# Designing a nanobody against PTS fructose transporter subunit IIA

The target was PTS fructose transporter subunit IIA from Gammaproteobacteria.

Target sequence: MAVNLLLVTHGRIGAEILDSARATFGGELPMLCNSVPISHDCEPDTVIAEIQRLVDALADNTELLILTDLYGATPCNITHHYAHHAKINIIAGVNLPMVIRLLNYSHASTDELINKAISGGREGILVV

Starting nanobody, numbered sequentially along the chain: QVQLVESGGGLVQAGASLRLSCAASGSINDDDVVYVGWYRQAPGKQRELVAAIWVDSGYINYADSVKGRFTISRDRAKNMVYLQMNSLKPEDTAVYYCNFRFEVGPLFYNSWGQGTQVTVSS

Co-folded model of the target and the binder:
Amino acid sequence: MAVNLLLVTHGRIGAEILDSARATFGGELPMLCNSVPISHDCEPDTVIAEIQRLVDALADNTELLILTDLYGATPCNITHHYAHHAKINIIAGVNLPMVIRLLNYSHASTDELINKAISGGREGILVV
Amino acid sequence: QVQLVESGGGLVQAGASLRLSCAASGSINDDDVVYVGWYRQAPGKQRELVAAIWVDSGYINYADSVKGRFTISRDRAKNMVYLQMNSLKPEDTAVYYCNFRFEVGPLFYNSWGQGTQVTVSS
Repeated sequence: MAVNLLLVTHGRIGAEILDSARATFGGELPMLCNSVPISHDCEPDTVIAEIQRLVDALADNTELLILTDLYGATPCNITHHYAHHAKINIIAGVNLPMVIRLLNYSHASTDELINKAISGGREGILVV
Repeated sequence: QVQLVESGGGLVQAGASLRLSCAASGSINDDDVVYVGWYRQAPGKQRELVAAIWVDSGYINYADSVKGRFTISRDRAKNMVYLQMNSLKPEDTAVYYCNFRFEVGPLFYNSWGQGTQVTVSS
């Protein structure tokens, strides 16, 4: 069972997180990762259509983990369209530590990846 | 404290082979290692990825310029990482650095070796 990542965020937040992860490792990542940027005045149906193309392209035995930024904001609300889809799980509050943790465990089950995302995101916030 | 020591570099002619070794020593817990890799830096260039192993998945990444010629491998029991370099070209001339990346609870950290020089003459 493989898991793909999709970052759905205000503007380029998701794209910049993925670019930073790629730069950190200097090459291809061990998971398929995409981002969809949301503008302030987006048309939700257009964004849903773009996400739907990615969902339709999922290979057999592949699930999608959607990472949004702010809970209750437009990116998260648009992805709620998929809240009951059998192969899709949604996490709000994405940050770079969360994504790095997921990449380190890319072959884990979806349930384990969800746990890794939550712990990675929270534990990555430290007083230094 | 983890220390990495590279060896196996040297001066060779184009077309030759070399095998680089990276020995990890000190207080190392193998279960904490999430990524091992080789990077290189030629004079006046930025450091670039050569090859890496993502430990949990087993995914191996090679730079396009070395695919088919270089092979990364790991001996976990000996805490060793290797880079077999075949069909060497002058453009492979660089200092080669070993990199281990660790995850210990909430902490991510890196260890780097001091580097080993590889020089390929035409």

All structures and binding changes described here were predicted by computation, not observed in experiments.

## Variant 1: L107F

Adding L107F to the binder was predicted to make binding weaker. In the parent, the best design so far, Leu107 of CDR3 only grazed target Leu126. The variant could not be placed reliably on the target. A rigid aromatic ring may have fitted this spot poorly, although so light a contact did not explain the loss. Leucine was retained.

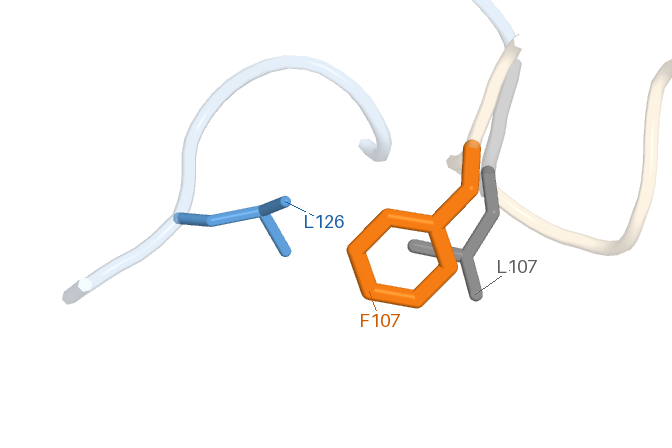
L107F is shown near target Leu126, with the old side chain in gray, the new one in orange and target residues in blue. Only one of the repeated predictions is pictured each time, with dashes for its possible hydrogen bonds; only those that persist from model to model count as bonds in the text.

## Variant 2: W54N

W54N seemed to diminish the predicted affinity sharply. Trp54 in CDR2 had packed against target Phe25, Pro30, Leu103 and Asn104, and with asparagine no dependable binding mode emerged. A small polar amide probably could not cover the largely nonpolar surface spanned by the indole ring, so tryptophan stayed.

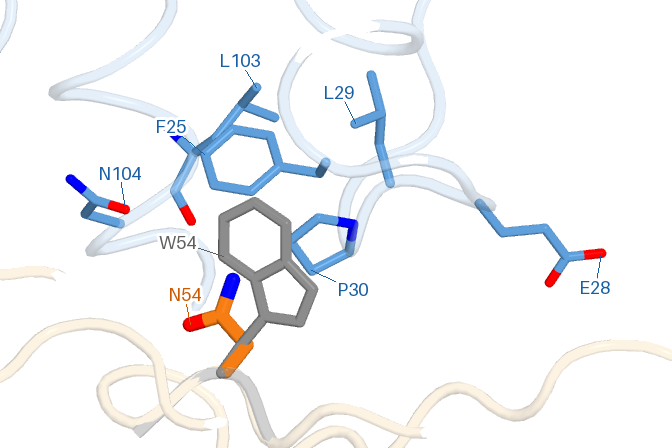
W54N is overlaid on the parent's pose, with target Phe25, Pro30, Leu103 and Asn104.

## Variant 3: D56N

For the D56N variant, the computed affinity improved. Asp56 in CDR2 had rested against target Tyr105. Asparagine kept that contact and added a hydrogen bond to the backbone of target Asn104, while binder Pro106 gained packing on target Leu126.

The two side chains are similar in shape, but the neutral amide can donate hydrogen bonds and costs less to remove from water. Either property could have helped. This variant became the parent.

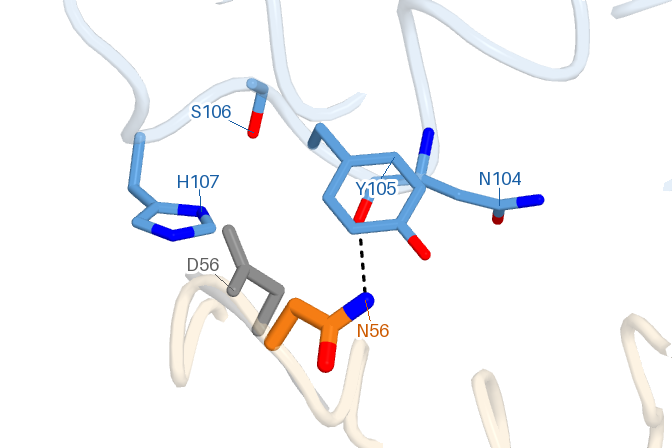
D56N is shown beside target Asn104, Tyr105, Ser106 and His107.

## Variant 4: V55A/R101I/P106A

The V55A/R101I/P106A variant's modelled affinity was higher than the parent's. Position 55 in CDR2 made no stable target contact as either valine or alanine. In CDR3, binder Arg101 had packed on target Thr24 and Phe25 and hydrogen-bonded to the Thr24 backbone, whereas isoleucine kept only the Phe25 contact. Ala106 retained proline's packing on target Glu123 but not on Leu126.

Elsewhere, binder Asn56 packed on target Asn104 and shifted its hydrogen bond from that residue's backbone to its side chain. Binder Tyr39 and Asn61 lost their bonds to the backbone at target Phe25 and Glu28, respectively. A nonpolar neighbour may have suited Phe25 better than a charged one, but no single substitution could be credited. All three were carried forward.

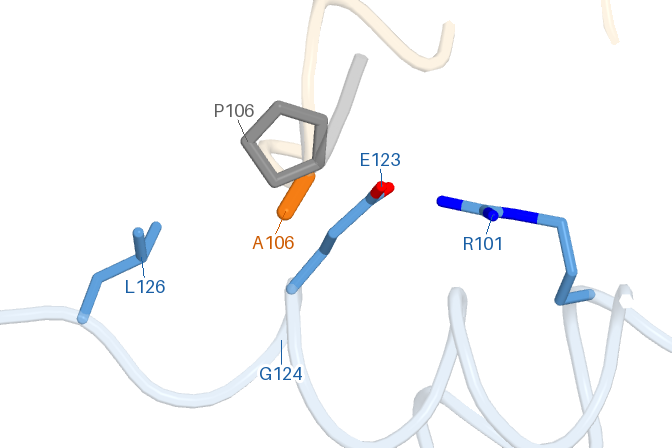
P106A is shown with target Arg101, Glu123, Gly124 and Leu126.

## Variant 5: Y35S

With Y35S, predicted binding deteriorated greatly relative to the parent. Tyr35 in CDR1 had both packed against target Phe25 and hydrogen-bonded to its backbone. The serine variant had no well-defined placement. Serine preserves a hydroxyl group but little else, so the likely problem was the loss of nonpolar bulk against Phe25. The substitution was discarded.

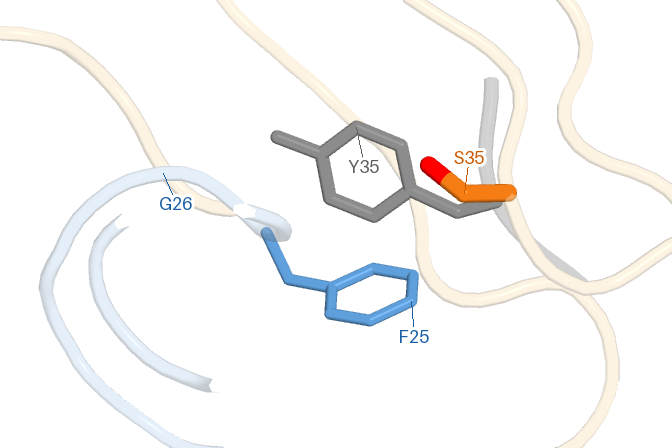
Y35S is shown next to target Phe25 and Gly26.

## Variant 6: S57D

The binder bearing S57D was predicted to underperform the parent by a wide margin. Ser57 in CDR2 had packed on His107, in a target loop, and the complex became uncertain with aspartate. Although a carboxylate can pair with a protonated histidine, this close approach may have left little room for a larger, charged group. Serine was kept.

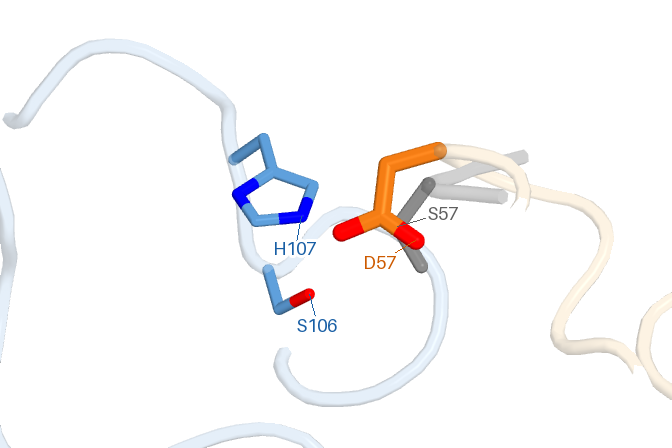
S57D is overlaid on the parent's pose, near target Ser106 and His107.

## Variant 7: V34H/N56L/S57T

Adding V34H/N56L/S57T was expected to make binding much weaker. In the parent, Val34 of CDR1 packed on target Phe25 and Asn104, Asn56 hydrogen-bonded to Asn104 and touched Tyr105, and Ser57 lay against His107. No trustworthy complex was obtained for the variant.

Leucine could not supply the amide's hydrogen bond, histidine brought a polar ring to a partly hydrophobic site, and threonine added a branch beside His107. Any of these could have been responsible, and none was kept.

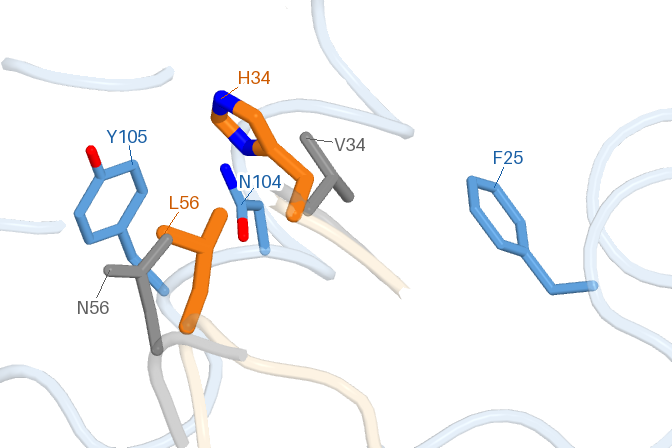
N56L and V34H are overlaid on the parent's pose, with target Phe25, Asn104 and Tyr105.

## Variant 8: S57H/N61G/G105P

S57H/N61G/G105P appeared to reduce the computed affinity steeply. Binder Ser57 and Asn61, both in CDR2, had packed on target His107 and Glu28, respectively, while Gly105 in CDR3 only brushed target Arg101 and Glu123. The variant's position on the target was unresolved.

Histidine may have crowded position 57, glycine removed the side chain at 61, and proline would have restricted the CDR3 backbone. These effects could not be separated, and the parent was retained.

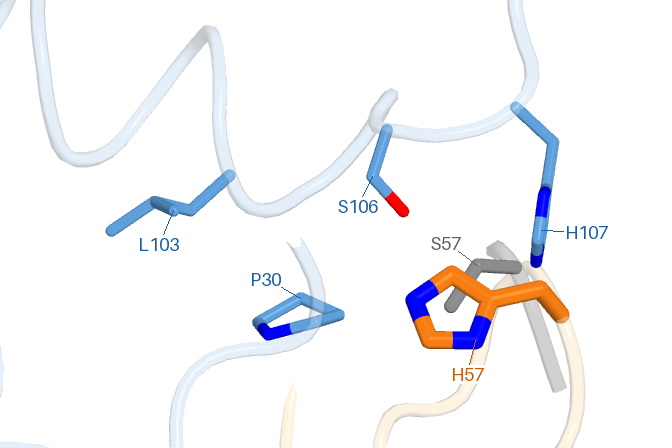
S57H is shown with target Pro30, Leu103, Ser106 and His107.

## Variant 9: V34Y/E103L

For the V34Y/E103L variant, the predicted affinity declined severely. Binder Val34 had sat against target Phe25 and Asn104, and Glu103 in CDR3 had formed a salt bridge with target Arg101. No convincing binding mode remained. Tyrosine might have been too large for the valine site, and leucine could not form the ion pair, but this variant alone could not distinguish the two explanations. It was set aside.

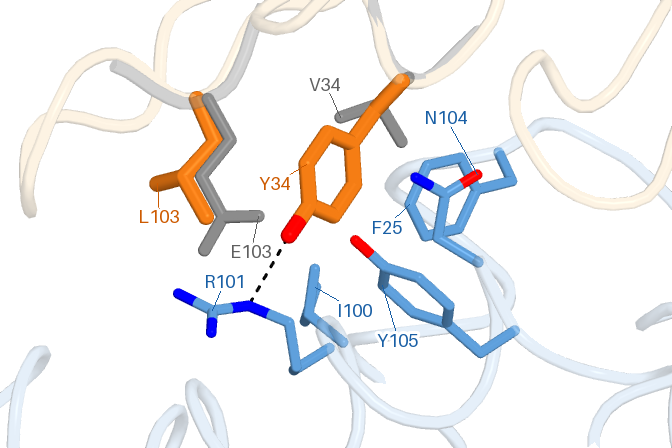
V34Y and E103L are shown with target Phe25, Ile100, Arg101, Asn104 and Tyr105.

## Variant 10: Y35F/E103L

Compared with the parent, the Y35F/E103L variant had a higher modelled affinity. Phe35 kept tyrosine's packing on target Phe25 but lacked its hydrogen bond to the backbone. Binder Leu103 gave up the salt bridge to target Arg101 and only lightly touched Ile100. Binder Ala106 and Phe108 also lost their contacts with target Glu123 and Ile100, respectively.

The contacts did not account for the gain, although polar groups pay a price for shedding water that their bonds do not always repay. Neither substitution could be credited alone. Because E103L was tolerated here, V34Y became the likelier cause of the previous variant's decline. Both new substitutions entered the parent.

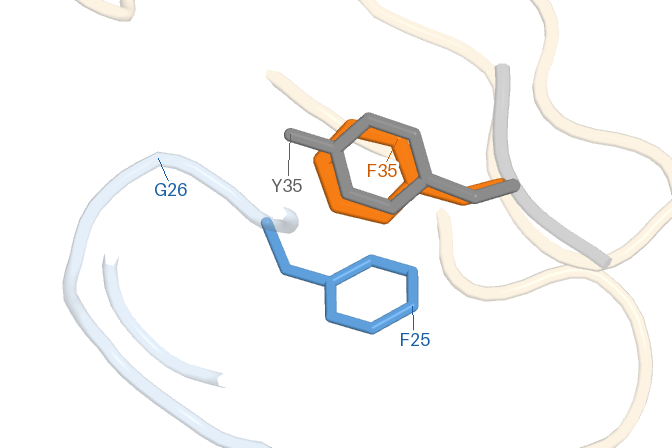
Y35F is shown beside target Phe25 and Gly26.

## Variant 11: Y59L/L103G

With Y59L/L103G, computed binding fell far below that of the parent. Tyr59 in CDR2 had hydrogen-bonded to target Glu28 and packed on Pro30, while binder Leu103 had only skimmed Ile100. The variant could not be positioned with confidence. Losing tyrosine's ring and hydroxyl was a plausible cause, but glycine might also have loosened CDR3. Neither change was kept.

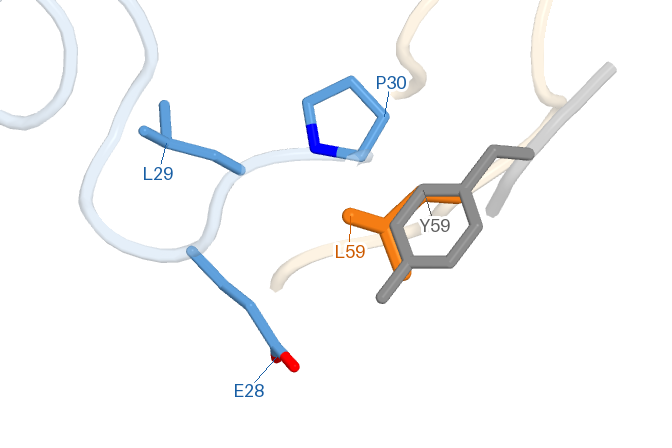
Y59L is shown against target Glu28, Leu29 and Pro30.

## Variant 12: S57A/Y59R/L103V

The binder bearing S57A/Y59R/L103V performed much worse than the parent in the predictions. The substitutions affected binder Ser57 against target His107, Tyr59 against Glu28 and Pro30, and Leu103 at the edge of Ile100. No reliable complex resulted.

Arginine could in principle have paired with Glu28, but it may have been a poor replacement for a ring lying on proline. Alanine also removed a hydroxyl, and valine shortened the side chain at 103, so the cause remained open. The parent was unchanged.

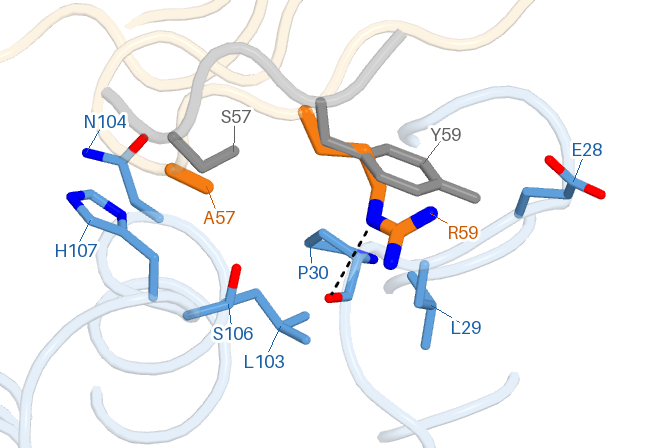
S57A and Y59R are shown with target Glu28, Pro30, Asn104 and His107.

## Variant 13: F35Y/F108I

Adding F35Y/F108I was predicted to weaken binding. Like phenylalanine, Tyr35 packed on target Phe25, and it added hydrogen bonds to the backbone of Phe25 and Gly26. In CDR3, Phe108 had packed on target Thr24, which isoleucine scarcely reached. Binder Asn61 regained its bond to the Glu28 backbone and Leu107 packed on Leu126, while framework Tyr39 lost contact with Gly26.

The extra hydrogen bonds were thus not enough to improve the design. Poorer packing at 108, the cost of burying a hydroxyl at 35, or both could have outweighed them. The pair was dropped.

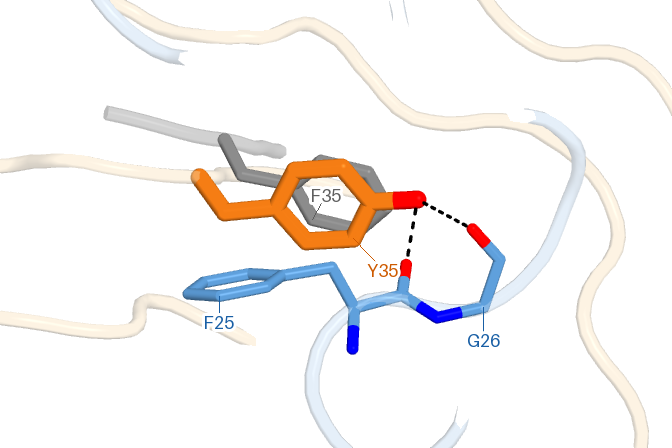
F35Y is shown with target Phe25 and Gly26.

## Variant 14: F35I

F35I seemed to enhance the predicted affinity. Isoleucine packed on target Phe25, as phenylalanine had, but the surrounding contacts changed. Asp31 in CDR1 now packed on target Arg101, hydrogen-bonded to Tyr105 and formed a salt bridge with Lys116. Binder Val34 lost contact with Asn104, and framework Tyr39 and Leu49 no longer packed on Gly26.

The more compact side chain may have let CDR1 settle differently and bring Asp31 within reach. Taken with the serine result, this suggested that position 35 needed nonpolar bulk but not an aromatic ring. Ile35 was carried forward.

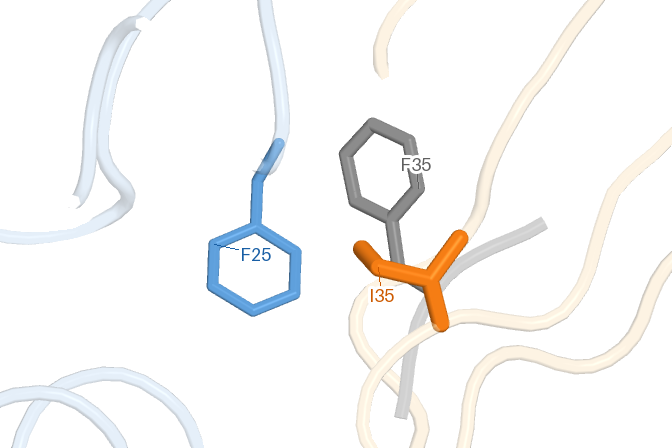
F35I is shown against target Phe25.

## Variant 15: F108D

For the F108D variant, the modelled affinity dropped sharply. Phe108 in the parent's CDR3 packed on target Thr24 and Phe25, and the aspartate variant had no credible placement. A short, charged side chain probably could not replace a broad nonpolar contact, a reading consistent with isoleucine's limited reach at this position. Phenylalanine was retained.

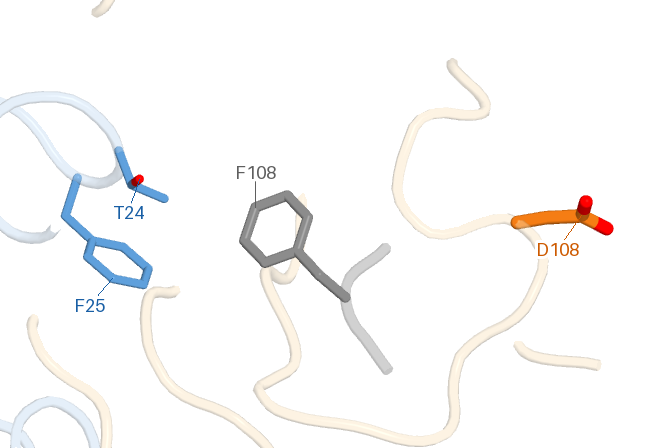
F108D is overlaid on the parent's pose, beside target Thr24 and Phe25.

## Variant 16: V34T/A106L

The V34T/A106L variant's computed affinity was far lower than the parent's. Binder Val34 had packed on target Phe25 and Ile100, and Ala106 had lain against Gly124. The variant's binding mode was left uncertain. Threonine matches valine in shape but would have put a hydroxyl against nonpolar residues, while leucine may have been too large for the close approach to glycine. Either could have mattered, and neither was adopted.

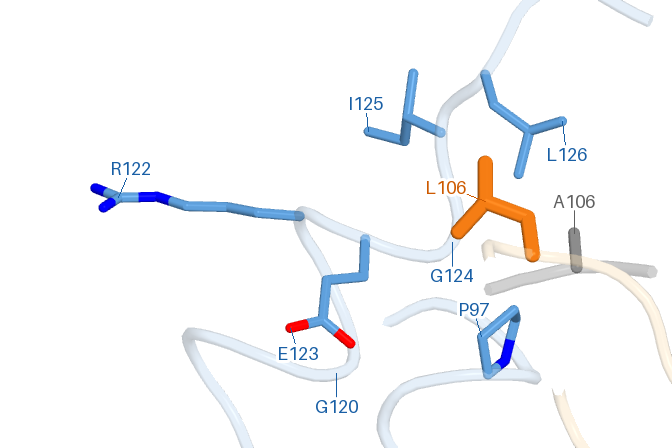
A106L is overlaid on the parent's pose, with target Pro97, Glu123, Gly124 and Leu126.

## The final design

The best design overall was variant 14, which differed from the start by Y35I/V55A/D56N/R101I/E103L/P106A. It was predicted to bind far better than the starting nanobody, and its interface was modelled with confidence.

Final sequence: QVQLVESGGGLVQAGASLRLSCAASGSINDDDVVIVGWYRQAPGKQRELVAAIWANSGYINYADSVKGRFTISRDRAKNMVYLQMNSLKPEDTAVYYCNFIFLVGALFYNSWGQGTQVTVSS

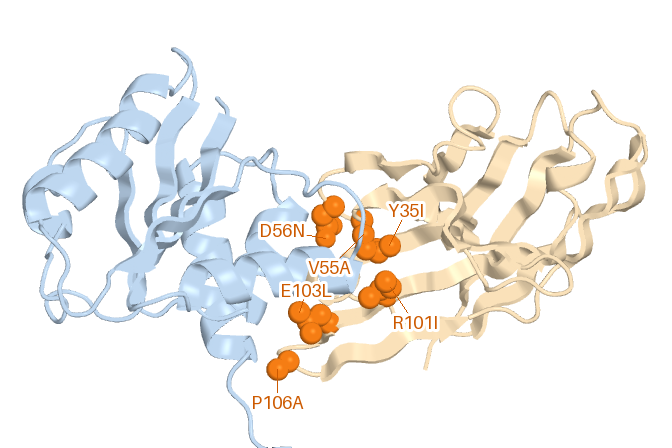
The final complex is shown with the target in pale blue, the binder in pale orange and the side chains that differ from the start as orange spheres.

## What the target wants from a binder

The predictions favored a nonpolar cluster around target Phe25, formed by binder Val34, Ile35, Trp54, Ile101 and Phe108. Large aromatic side chains suited positions 54 and 108, whereas isoleucine did best at 35. Smaller contacts extended this surface, with binder Leu103 on target Ile100, Ala106 on Gly124 and Leu107 on Leu126.

Around that core, the models favored a few well-placed polar groups. A neutral amide at binder position 56 served target Asn104 and Tyr105, supported by backbone hydrogen bonds from binder residues 33 and 55 to 57 to Asn104. Binder Tyr59 engaged target Glu28 and Pro30, Asn61 bonded to the Glu28 backbone, and Asp31 formed salt bridges with target Arg101 and Lys116.

The clearest changes to avoid were small polar or charged residues at 35, 54 and 108, aspartate at 57 and phenylalanine at 107. Every variant that replaced Val34, Ser57 or Tyr59 also fared much worse in the predictions, although nearly all carried other substitutions. Overall, the predictions favored close nonpolar packing around Phe25 over simply adding hydrogen bonds.